# Antibody contacts on a Microbacterium DUF222 protein

The target is a DUF222 domain-containing protein from Microbacterium, possibly a single domain of it: MNTTTPGNPDSIVARDHLEDVVDRLADVVDGLLKGHEEVSCMLEFDQAEALAEVLYAGHHADAAARLMHRWVLTEPDWNDDPEQAATARSWLAISVAPSELDDLDG

The starting design is an antibody Fv: VH: EVQLVQSGAEVKKPGSSVKVSCKASGYTFTKYHMNWVRQAPGQGLEWMGEINPRSGEAFYAQKFQGRVTITADKSTSTAYMELSSLRSEDTAVYYCARNLVPGPLGAGFAYWGQGTTVTVSS VL: DIQMTQSPSSLSASVGDRVTITCRISENKYGNLAWYQQKPGKAPKLLIYAATSLEDGVPSRFSGSGSGTDFTLTISSLQPEDFATYYCQHLERGTSTFGQGTKLEIK

In silico complex, binder last:
């Protein structure tokens, strides 16, 4: 599988560049969330989830979980749709200390 | 309603290959990873691999690396698992199973196909 | 490689008993844990996702607890329909591992 196998020089270079830009995206997202509560309020679920997927794919699972946690805190109706709620809970649970999820069911 | 309908039972000789299909309906096929899980008679569940149907990227359990190929056809909403170089210990029920949540995040498999029995015997 | 140990391998209990099944994983890096029930001849049924969240349609007598590397499935008051085999599952990006299963028999 030359086009998808680790070890192909062109594949390695492309992967390294993608990892670098996602590292920078994670820093930007964390910075915005820290200082700009209104950014998370402007996101729809699908938008927040798509950003979380990119961060997760780029090896920033903790940043993805922080984004989804912040989104949940700013969206009073996050728990209305069962699939949306299950997705949010699942993102928050990927930390090694998922006990905080119990507080979100209220 | 979400449905996963698998191809029928197969009887195979050692050394051959089997390809099992899983036709999905009732949801957007490309939003959720599809998984393959097998269970030998009297044994536990064994994850074989998964695929992101949107990108075609597949992931395999180390035990099956090199023998299993998982693919997806977006136009027919069908996932496939092909296992090669079959041996008698590959006799099992093979399930497709969809992730509960969209994207690459694993949260559990909420929907399962009915299972496909593959019997490998001389 | 994730190593999973599910305990006990089998268990006999009476209707009304409180039953606990444990799952220990060797390491956990941003993974999720799920629990399944499987009856003979049937596909597994998801009970618990995200370690502690009850799947829709699952009776409230089932609950999940734990974090990190140690997890527990509890049935608070065992019913006749609960005799089955139970599996834990650890999921992370691109990989998943099932526990070996716990067969629960009703006395």
């Amino acid at each position: 599988m030359n086009t998808t196998t680790p070890g192909n020089p062109d594949s390695i270079v492309a992967r390294d560049h993608l990892e670098d830009v996602v590292d920078r995206l994670a820093d930007v997202v964390d910075g915005l969330l820290k200082g700009h509560e209104e950014v998370s309020c402007m996101l729809e679920f699908d938008q927040a989830e798509a950003l979380a997927e990119v961060l997760y794919a780029g090896h920033h699972a903790d940043a993805a979980a922080r984004l989804m946690h912040r989104w949940v805190l700013t969206e009073p109706d996050w728990n209305d749709d069962p699939e949306q709620a299950a997705t949010a809970r699942s993102w928050l649970a990927i930390s090694v200390a998922p006990s905080e999820l119990d507080d979100l069911d209220g | 309603e979400v449905q996963l309908v698998q191809s029928g039972a197969e009887v195979k000789k050692p050394g051959s290959s089997v390809k099992v299909s899983c036709k999905a309906s009732g949801y957007t096929f490309t939003k959720y990873h599809m998984n393959w899980v097998r269970q030998a008679p009297g044994q536990g569940l064994e994850w074989m691999g998964e695929i992101n149907p949107r990108s075609g990227e597949a992931f395999y359990a180390q035990k099956f690396q090199g023998r299993v190929t998982i693919t997806a056809d977006k136009s027919t909403s069908t996932a496939y698992m092909e296992l090669s170089s079959l041996r008698s210990e590959d006799t099992a029920v093979y399930y497709c199973a969809r992730n509960l949540v969209p994207g690459p995040l694993g949260a559990g498999f909420a929907y399962w196909g009915q299972g496909t029995t593959v019997t490998v015997s001389s | 490689d994730i190593q999973m140990t599910q305990s006990p391998s089998s268990l006999s209990a009476s209707v009304g008993d409180r039953v606990t099944i444990t799952c220990r994983i060797s390491e956990n890096k941003y993974g999720n844990l799920a629990w399944y029930q499987q009856k003979p001849g049937k596909a597994p049924k998801l009970l618990i996702y995200a370690a502690t969240s009850l799947e829709d349609g699952v009776p409230s007598r089932f609950s999940g607890s734990g974090s990190g590397t140690d997890f527990t499935l509890t049935i608070s008051s065992l019913q006749p329909e609960d005799f089955a085999t139970y599996y834990c599952q650890h999921l992370e990006r691109g990989t998943s591992t099932f526990g070996q299963g716990t067969k629960l028999e009703i006395k």

The site is mostly helical. One stretch of the target runs from Glu49 to Asp62 and includes Glu53 and Tyr56. Another runs from Pro82 to Val96 and includes Glu83, Ala86, Arg89, Ser90, Trp91 and Ile94.

Antibody residues are marked VH or VL and numbered sequentially along each chain. Every structure and effect here is a computed prediction, with no laboratory measurement behind it. Each mutant is built on and compared with the working design, meaning the best one so far.

## The face from Glu83 to Ile94

The first substitution is VL N32Y, in CDR-L1, where Asn32 hydrogen-bonds to the backbone of target Ser90. Computed binding goes down. The tyrosine keeps that bond and adds packing against Ser90 and Ala93, but VL Tyr30 loses target Ala61 and Asp62, and VL Arg93 loses its backbone hydrogen bond to target Tyr56. The ring probably makes room for itself at its neighbours' expense.

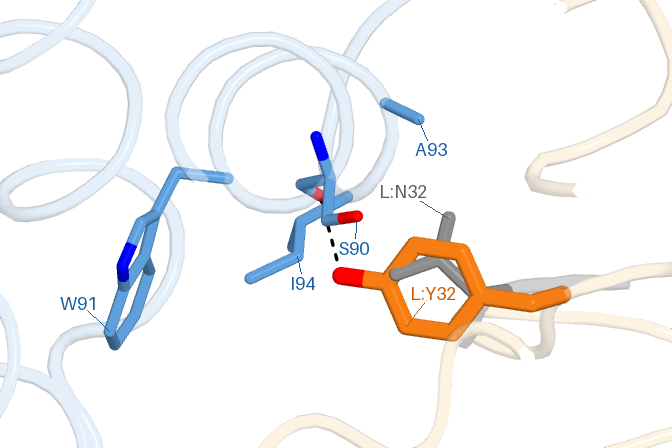
VL N32Y beside target Ser90, Trp91, Ala93 and Ile94, with the old side chain gray, the new one orange and the target's residues blue. Only one of the repeated predictions is pictured each time, with dashes for its possible hydrogen bonds; the text follows the consensus of the predictions, so the two can differ.

VH V101A shortens a CDR-H3 valine that rests on target Ala86 and Thr87. Computed binding goes down sharply, and the mutant has no reliable docked arrangement. Alanine lacks valine's two branch methyls, which may be needed to reach these small target side chains and seat the loop.

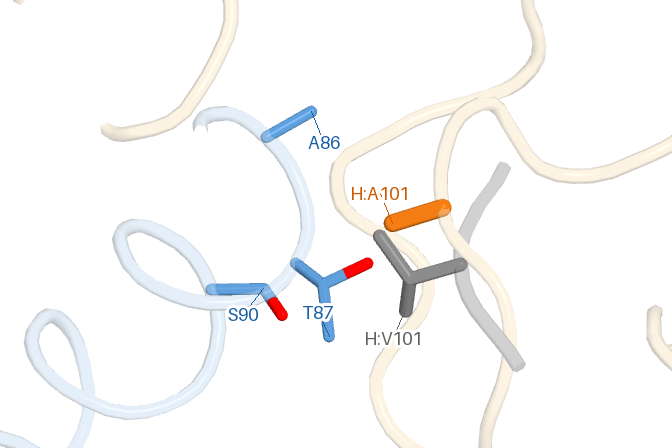
VH V101A with target Ala86, Thr87 and Ser90.

VL Tyr49, a framework residue, lies against target Ala86 and Arg89 and hydrogen-bonds to the arginine. With Y49I, computed binding goes down. Isoleucine still touches Ala86 but makes neither contact with Arg89. Tyrosine likely suits this spot because it offers both a flat surface for the long arginine side chain and a polar group to bond with it.

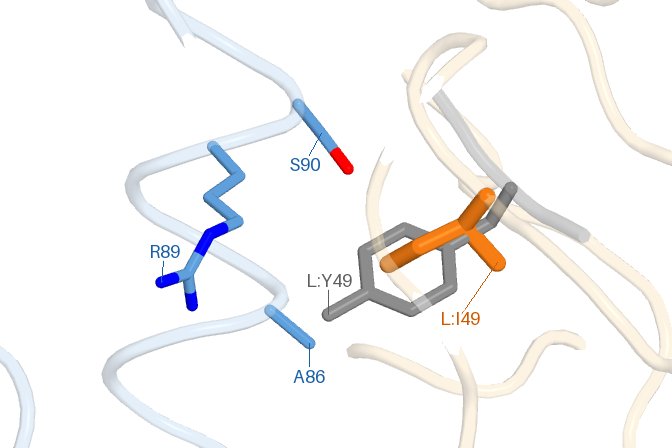
VL Y49I with target Ala86, Arg89 and Ser90.

The next mutant pairs VL Y49G, at that same Ala86 and Arg89 contact, with VH Y32V, replacing a CDR-H1 tyrosine that packs against and hydrogen-bonds to target Glu83. Computed binding goes down a long way, and the complex cannot be placed with confidence. Removing two rings and their hydroxyls plausibly strips this helix of support, though the loss cannot be divided between the substitutions.

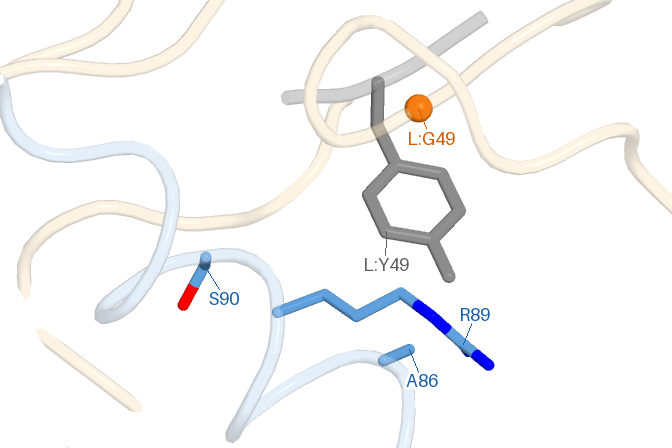
VL Y49G with target Ala86, Arg89 and Ser90.

In CDR-L2, VL A50W replaces an alanine that only grazes target Arg89, Ser90, Ala93 and Leu101. Computed binding goes down steeply, again with no trustworthy model of the complex. The likely cause is crowding, since a gap that accommodates a methyl group may have no room for an indole.

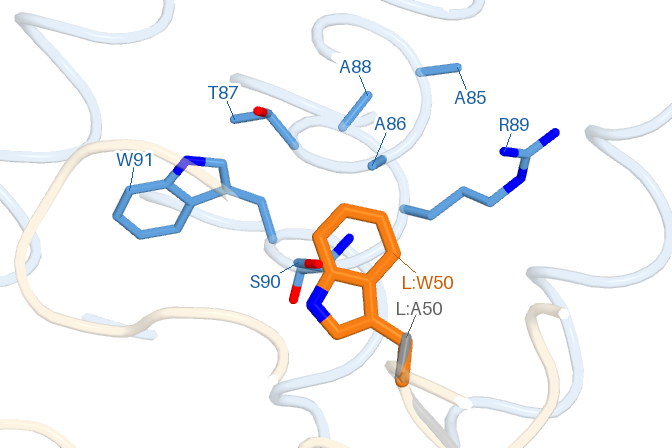
VL A50W laid onto the earlier design's pose, with target residues Ala85 through Trp91.

## The VL loops near Tyr56 and Asp62

VL Arg93, in CDR-L3, packs against target Tyr56 and Ala57 and hydrogen-bonds to Tyr56 through its own backbone. R93S leaves computed binding about level, so the working design keeps arginine. Serine gives up Ala57 but retains both interactions with Tyr56. This suggests that the main chain matters more here than the arginine's length or charge.

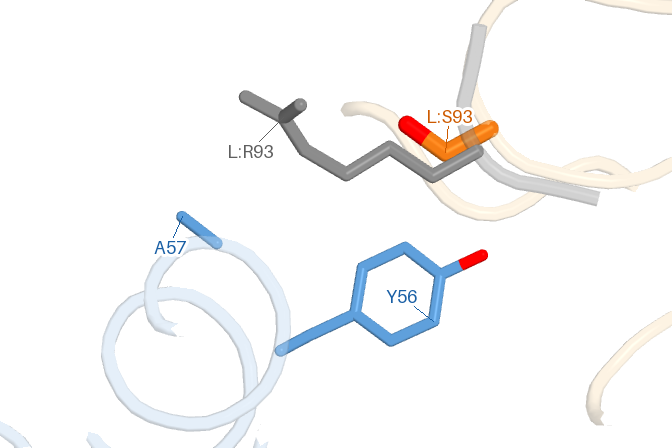
VL R93S with target Tyr56 and Ala57.

VL Y30N changes a CDR-L1 tyrosine that leans on target Ala61, Asp62 and Ile94. Computed binding goes up, and this mutant becomes the working design. Asparagine still packs on Ala61 and now hydrogen-bonds to Asp62 and the backbone of Ile94. VL Asn28 also reaches target Val96 and VL Asn32 packs on Ser90, while VH Pro104 slips off Tyr56. A compact amide seems to fit this polar junction better than a ring, linking the two stretches of the site.

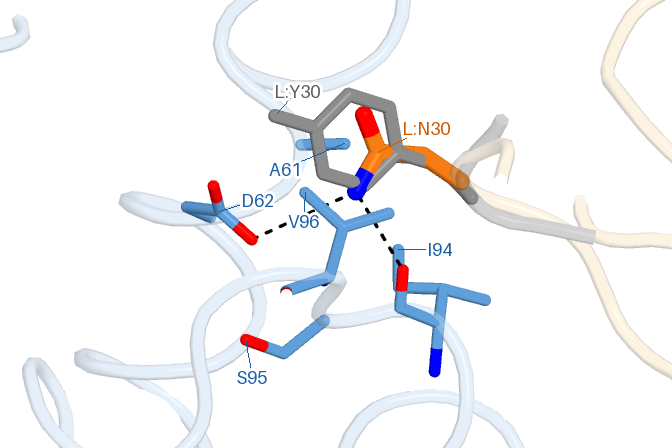
VL Y30N with target Ala61, Asp62, Ile94, Ser95 and Val96.

VL R93Q returns to the arginine that contacts target Tyr56 and Ala57. Here computed binding goes up, and Gln93 joins Asn30 in the working design. Like serine, glutamine keeps the backbone bond and packing with Tyr56 and lets go of Ala57. VH Pro104 regains Tyr56, while the recent packing by VL Asn28 and Asn32 disappears. A mid-sized neutral side chain may let the loops settle better around Tyr56. However, serine was tested before Y30N, and the local contacts do not explain the difference between them.

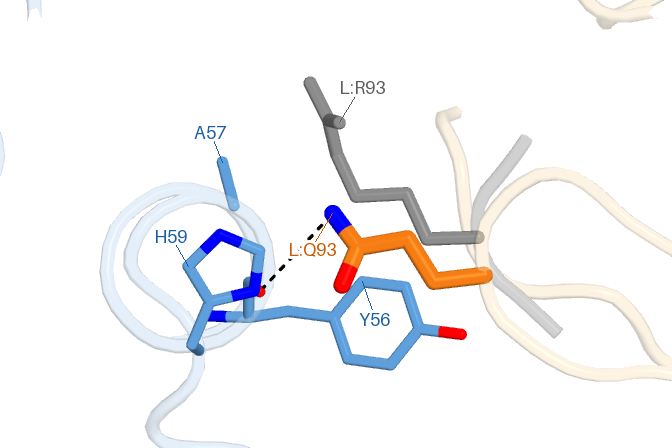
VL R93Q with target Tyr56, Ala57 and His59.

## CDR-H3 and the neighbouring loops

VH V101I, at the contact with target Ala86 and Thr87, is combined with VL Q93P, at the residue that packs on and bonds to target Tyr56. Computed binding goes down markedly. Ile101 keeps both of valine's partners, and Pro93 still touches Tyr56 but loses the hydrogen bond. VH Pro104 and Leu105 both leave Tyr56, and Leu105 also leaves Ile94. New contacts from VL Asn30, Asn32 and Ser67 do not compensate. Proline is the likelier culprit, because it has no backbone NH and restricts the loop's shape, but it is not tested alone.

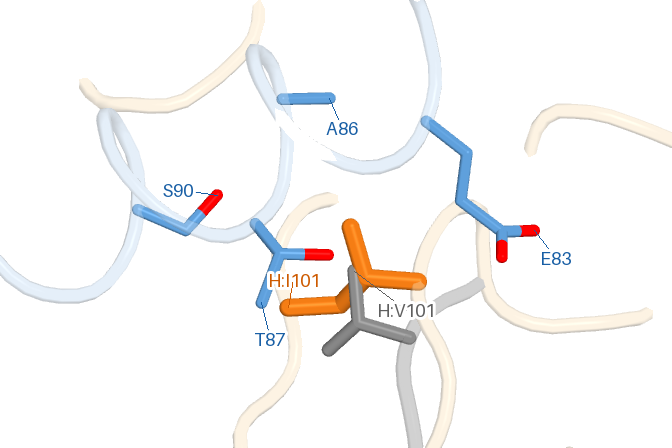
VH V101I with target Glu83, Ala86, Thr87 and Ser90.

Another pair is VH P104I and VL T95S. Pro104 sits against target Glu53 and Tyr56, whereas Thr95 has no consistent target contact. Computed binding is essentially unchanged, and neither substitution is kept. Ile104 preserves the packing and adds a backbone hydrogen bond to Glu53, presumably through the NH that proline lacks. Ser95 stays clear of the target. VL Asn30 trades its bond to Asp62 for a backbone bond to Tyr56, so gains and losses may cancel.

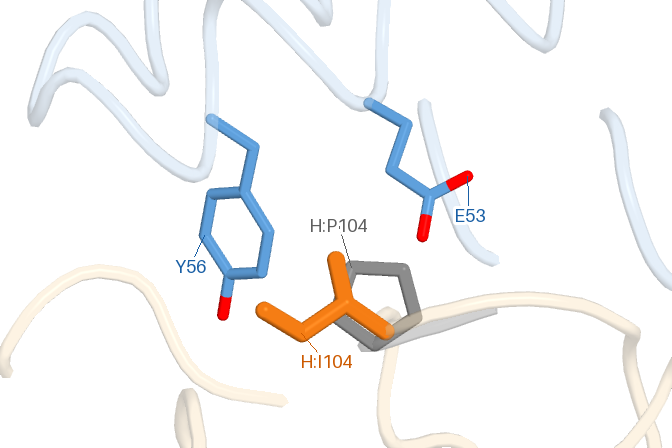
VH P104I with target Glu53 and Tyr56.

VH A107G removes a methyl group from a residue that just brushes target Ser90. Computed binding holds roughly steady, and alanine stays. Glycine is equally marginal at Ser90. Elsewhere, VH Lys31 forms a salt bridge with target Glu83 and VH Pro104 reaches Trp91, while VL Asn30 exchanges its bonds to Asp62 and Ile94 for one to Tyr56. The methyl itself appears to contribute little.

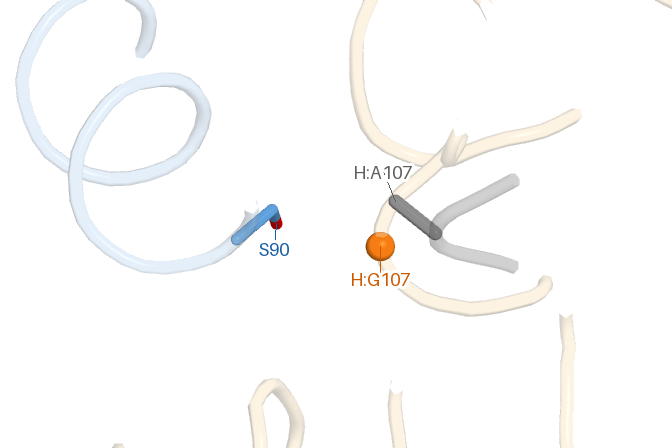
VH A107G with target Ser90.

VL N32H puts an imidazole in place of the amide that bonds to the backbone of target Ser90. The result is that computed binding goes down substantially. Histidine keeps the bond and packs on Ser90, and VL Thr52 picks up target Pro98. However, VL Asn30 loses its bonds to Asp62 and Ile94, and VH Tyr32 stops packing on Glu83. As with tyrosine, a ring here seems to shift the surrounding interface even though the local bond survives.

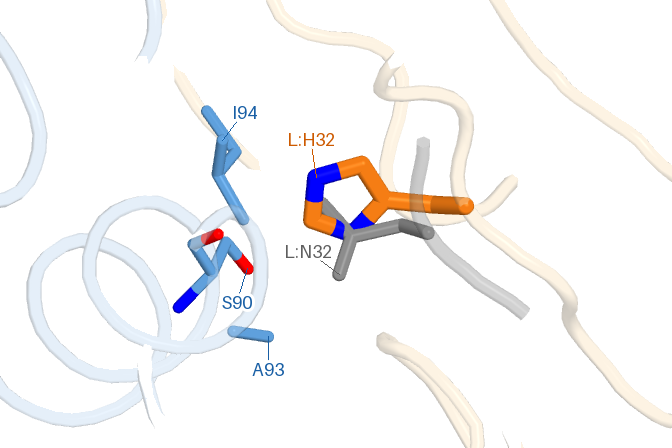
VL N32H with target Ser90, Ala93 and Ile94.

VH V101I and VH P104I now come together, replacing the valine on target Ala86 and Thr87 and the proline on target Glu53 and Tyr56. Computed binding goes up, and both enter the working design. Each isoleucine keeps its predecessor's partners, and Ile104 adds the backbone bond to Glu53, with no contacts lost elsewhere. Fuller packing and the extra bond are plausible reasons, but neither substitution is tested alone, so the credit belongs to the pair. The result also strengthens the suspicion that VL Pro93 caused the earlier drop.

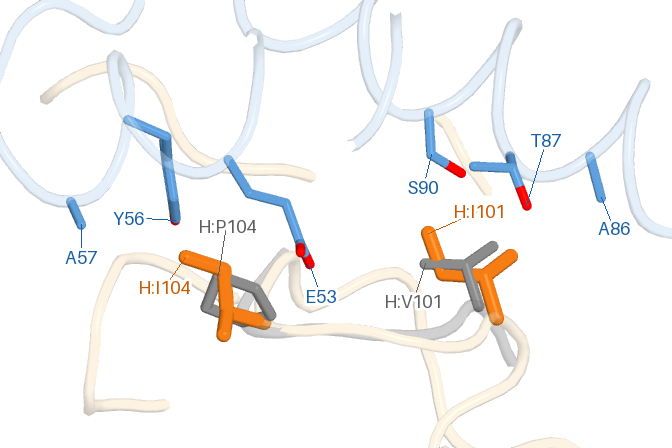
VH P104I and V101I with target Glu53, Tyr56, Ala57, Ala86, Thr87 and Ser90.

VH P102K replaces a proline that packs against target Glu83, and VL N32M accompanies it at the hydrogen bond to the target Ser90 backbone. Computed binding goes down heavily. The lysine only skims Asp46, Glu49 and Glu83 and forms no salt bridge. Methionine packs on Ser90, Ala93 and Ile94 but cannot supply the amide's hydrogen bond. VH Ile104 gains Ala57, yet VL Asn30 loses both its bonds and VL Gln93 loses its bond to Tyr56. Either substitution could be responsible, although the result fits the poor showing of other large residues at VL 32.

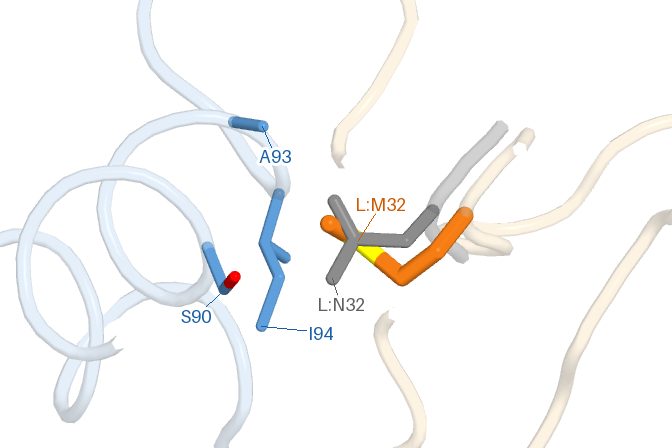
VL N32M with target Ser90, Ala93 and Ile94.

VH G103L adds a side chain where glycine makes only glancing contact with target Glu53. Computed binding goes down by a wide margin. Leucine packs against Glu49, Glu53, Thr87 and Trp91, and VH Lys31 gains a salt bridge to Glu83. But VH Ile104 stops packing on Glu53, and VL Asn30 swaps its bonds to Asp62 and Ile94 for one to Tyr56. That swap also occurs with the neutral A107G, so it is unlikely to explain the drop by itself. Leucine may wedge the loop out of place, or the turn may need glycine's flexibility.

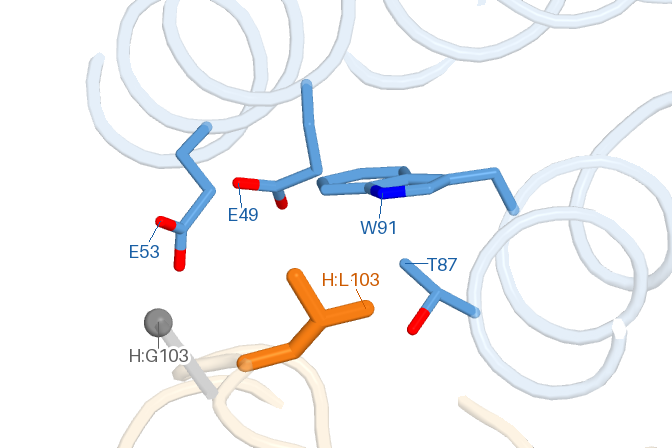
VH G103L with target Glu49, Glu53, Thr87 and Trp91.

VH S55G, in CDR-H2, changes a serine with no regular target contact. It is paired with VH L105D, at a leucine nestled among target Tyr56, Ser90, Trp91 and Ile94. Computed binding goes down drastically, and no dependable binding arrangement emerges. Burying a carboxylate in this largely hydrophobic pocket on an acidic target is the probable cause, although an effect of Gly55 cannot be excluded.

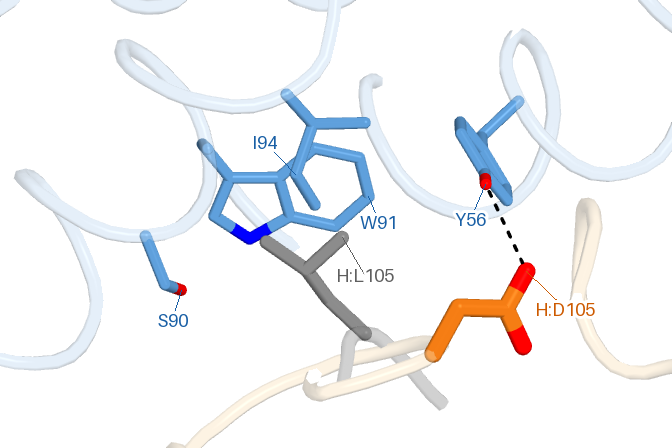
VH L105D with target Tyr56, Ser90, Trp91 and Ile94.

## The assembled interface

The best design overall carries VL Y30N, VL R93Q, VH V101I and VH P104I. Its computed binding is far above that of the starting design, though the predicted interface is only moderately confident.

Its sequence is: VH: EVQLVQSGAEVKKPGSSVKVSCKASGYTFTKYHMNWVRQAPGQGLEWMGEINPRSGEAFYAQKFQGRVTITADKSTSTAYMELSSLRSEDTAVYYCARNLIPGILGAGFAYWGQGTTVTVSS VL: DIQMTQSPSSLSASVGDRVTITCRISENKNGNLAWYQQKPGKAPKLLIYAATSLEDGVPSRFSGSGSGTDFTLTISSLQPEDFATYYCQHLEQGTSTFGQGTKLEIK

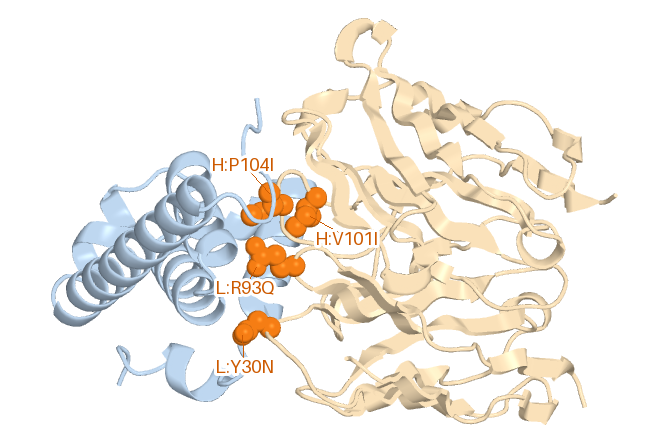
The whole final complex, with the target pale blue, the binder pale orange and the side chains that differ from the start as orange spheres.

## What this target wants

The predictions favor a hydrophobic CDR-H3 spanning the two stretches of the site. VH 101 needs a branched side chain against target Ala86 and Thr87, and VH Leu105 fills the pocket formed by Tyr56, Ser90, Trp91 and Ile94. Isoleucines at VH 101 and 104 are favored as a pair, with the latter offering a backbone hydrogen bond to Glu53.

Around that core, the predictions favor neutral polar groups. VL Asn30 bridges target Asp62 and the Ile94 backbone, VL Asn32 bonds to the Ser90 backbone, and VL Gln93 meets Tyr56 through packing and its main chain. Tyrosine is favored at VL 49 against Arg89, and VH Tyr32 supplies similar packing and bonding at Glu83.

They disfavor added bulk at VL 32, VL 50 and VH 103, as well as trimming VH 101 to alanine. Aspartate at VH 105 and proline at VL 93 are also best avoided, though the evidence for both comes from double mutants. On this surface, a side chain that touches more of the target often does worse in the models when its neighbours lose their contacts.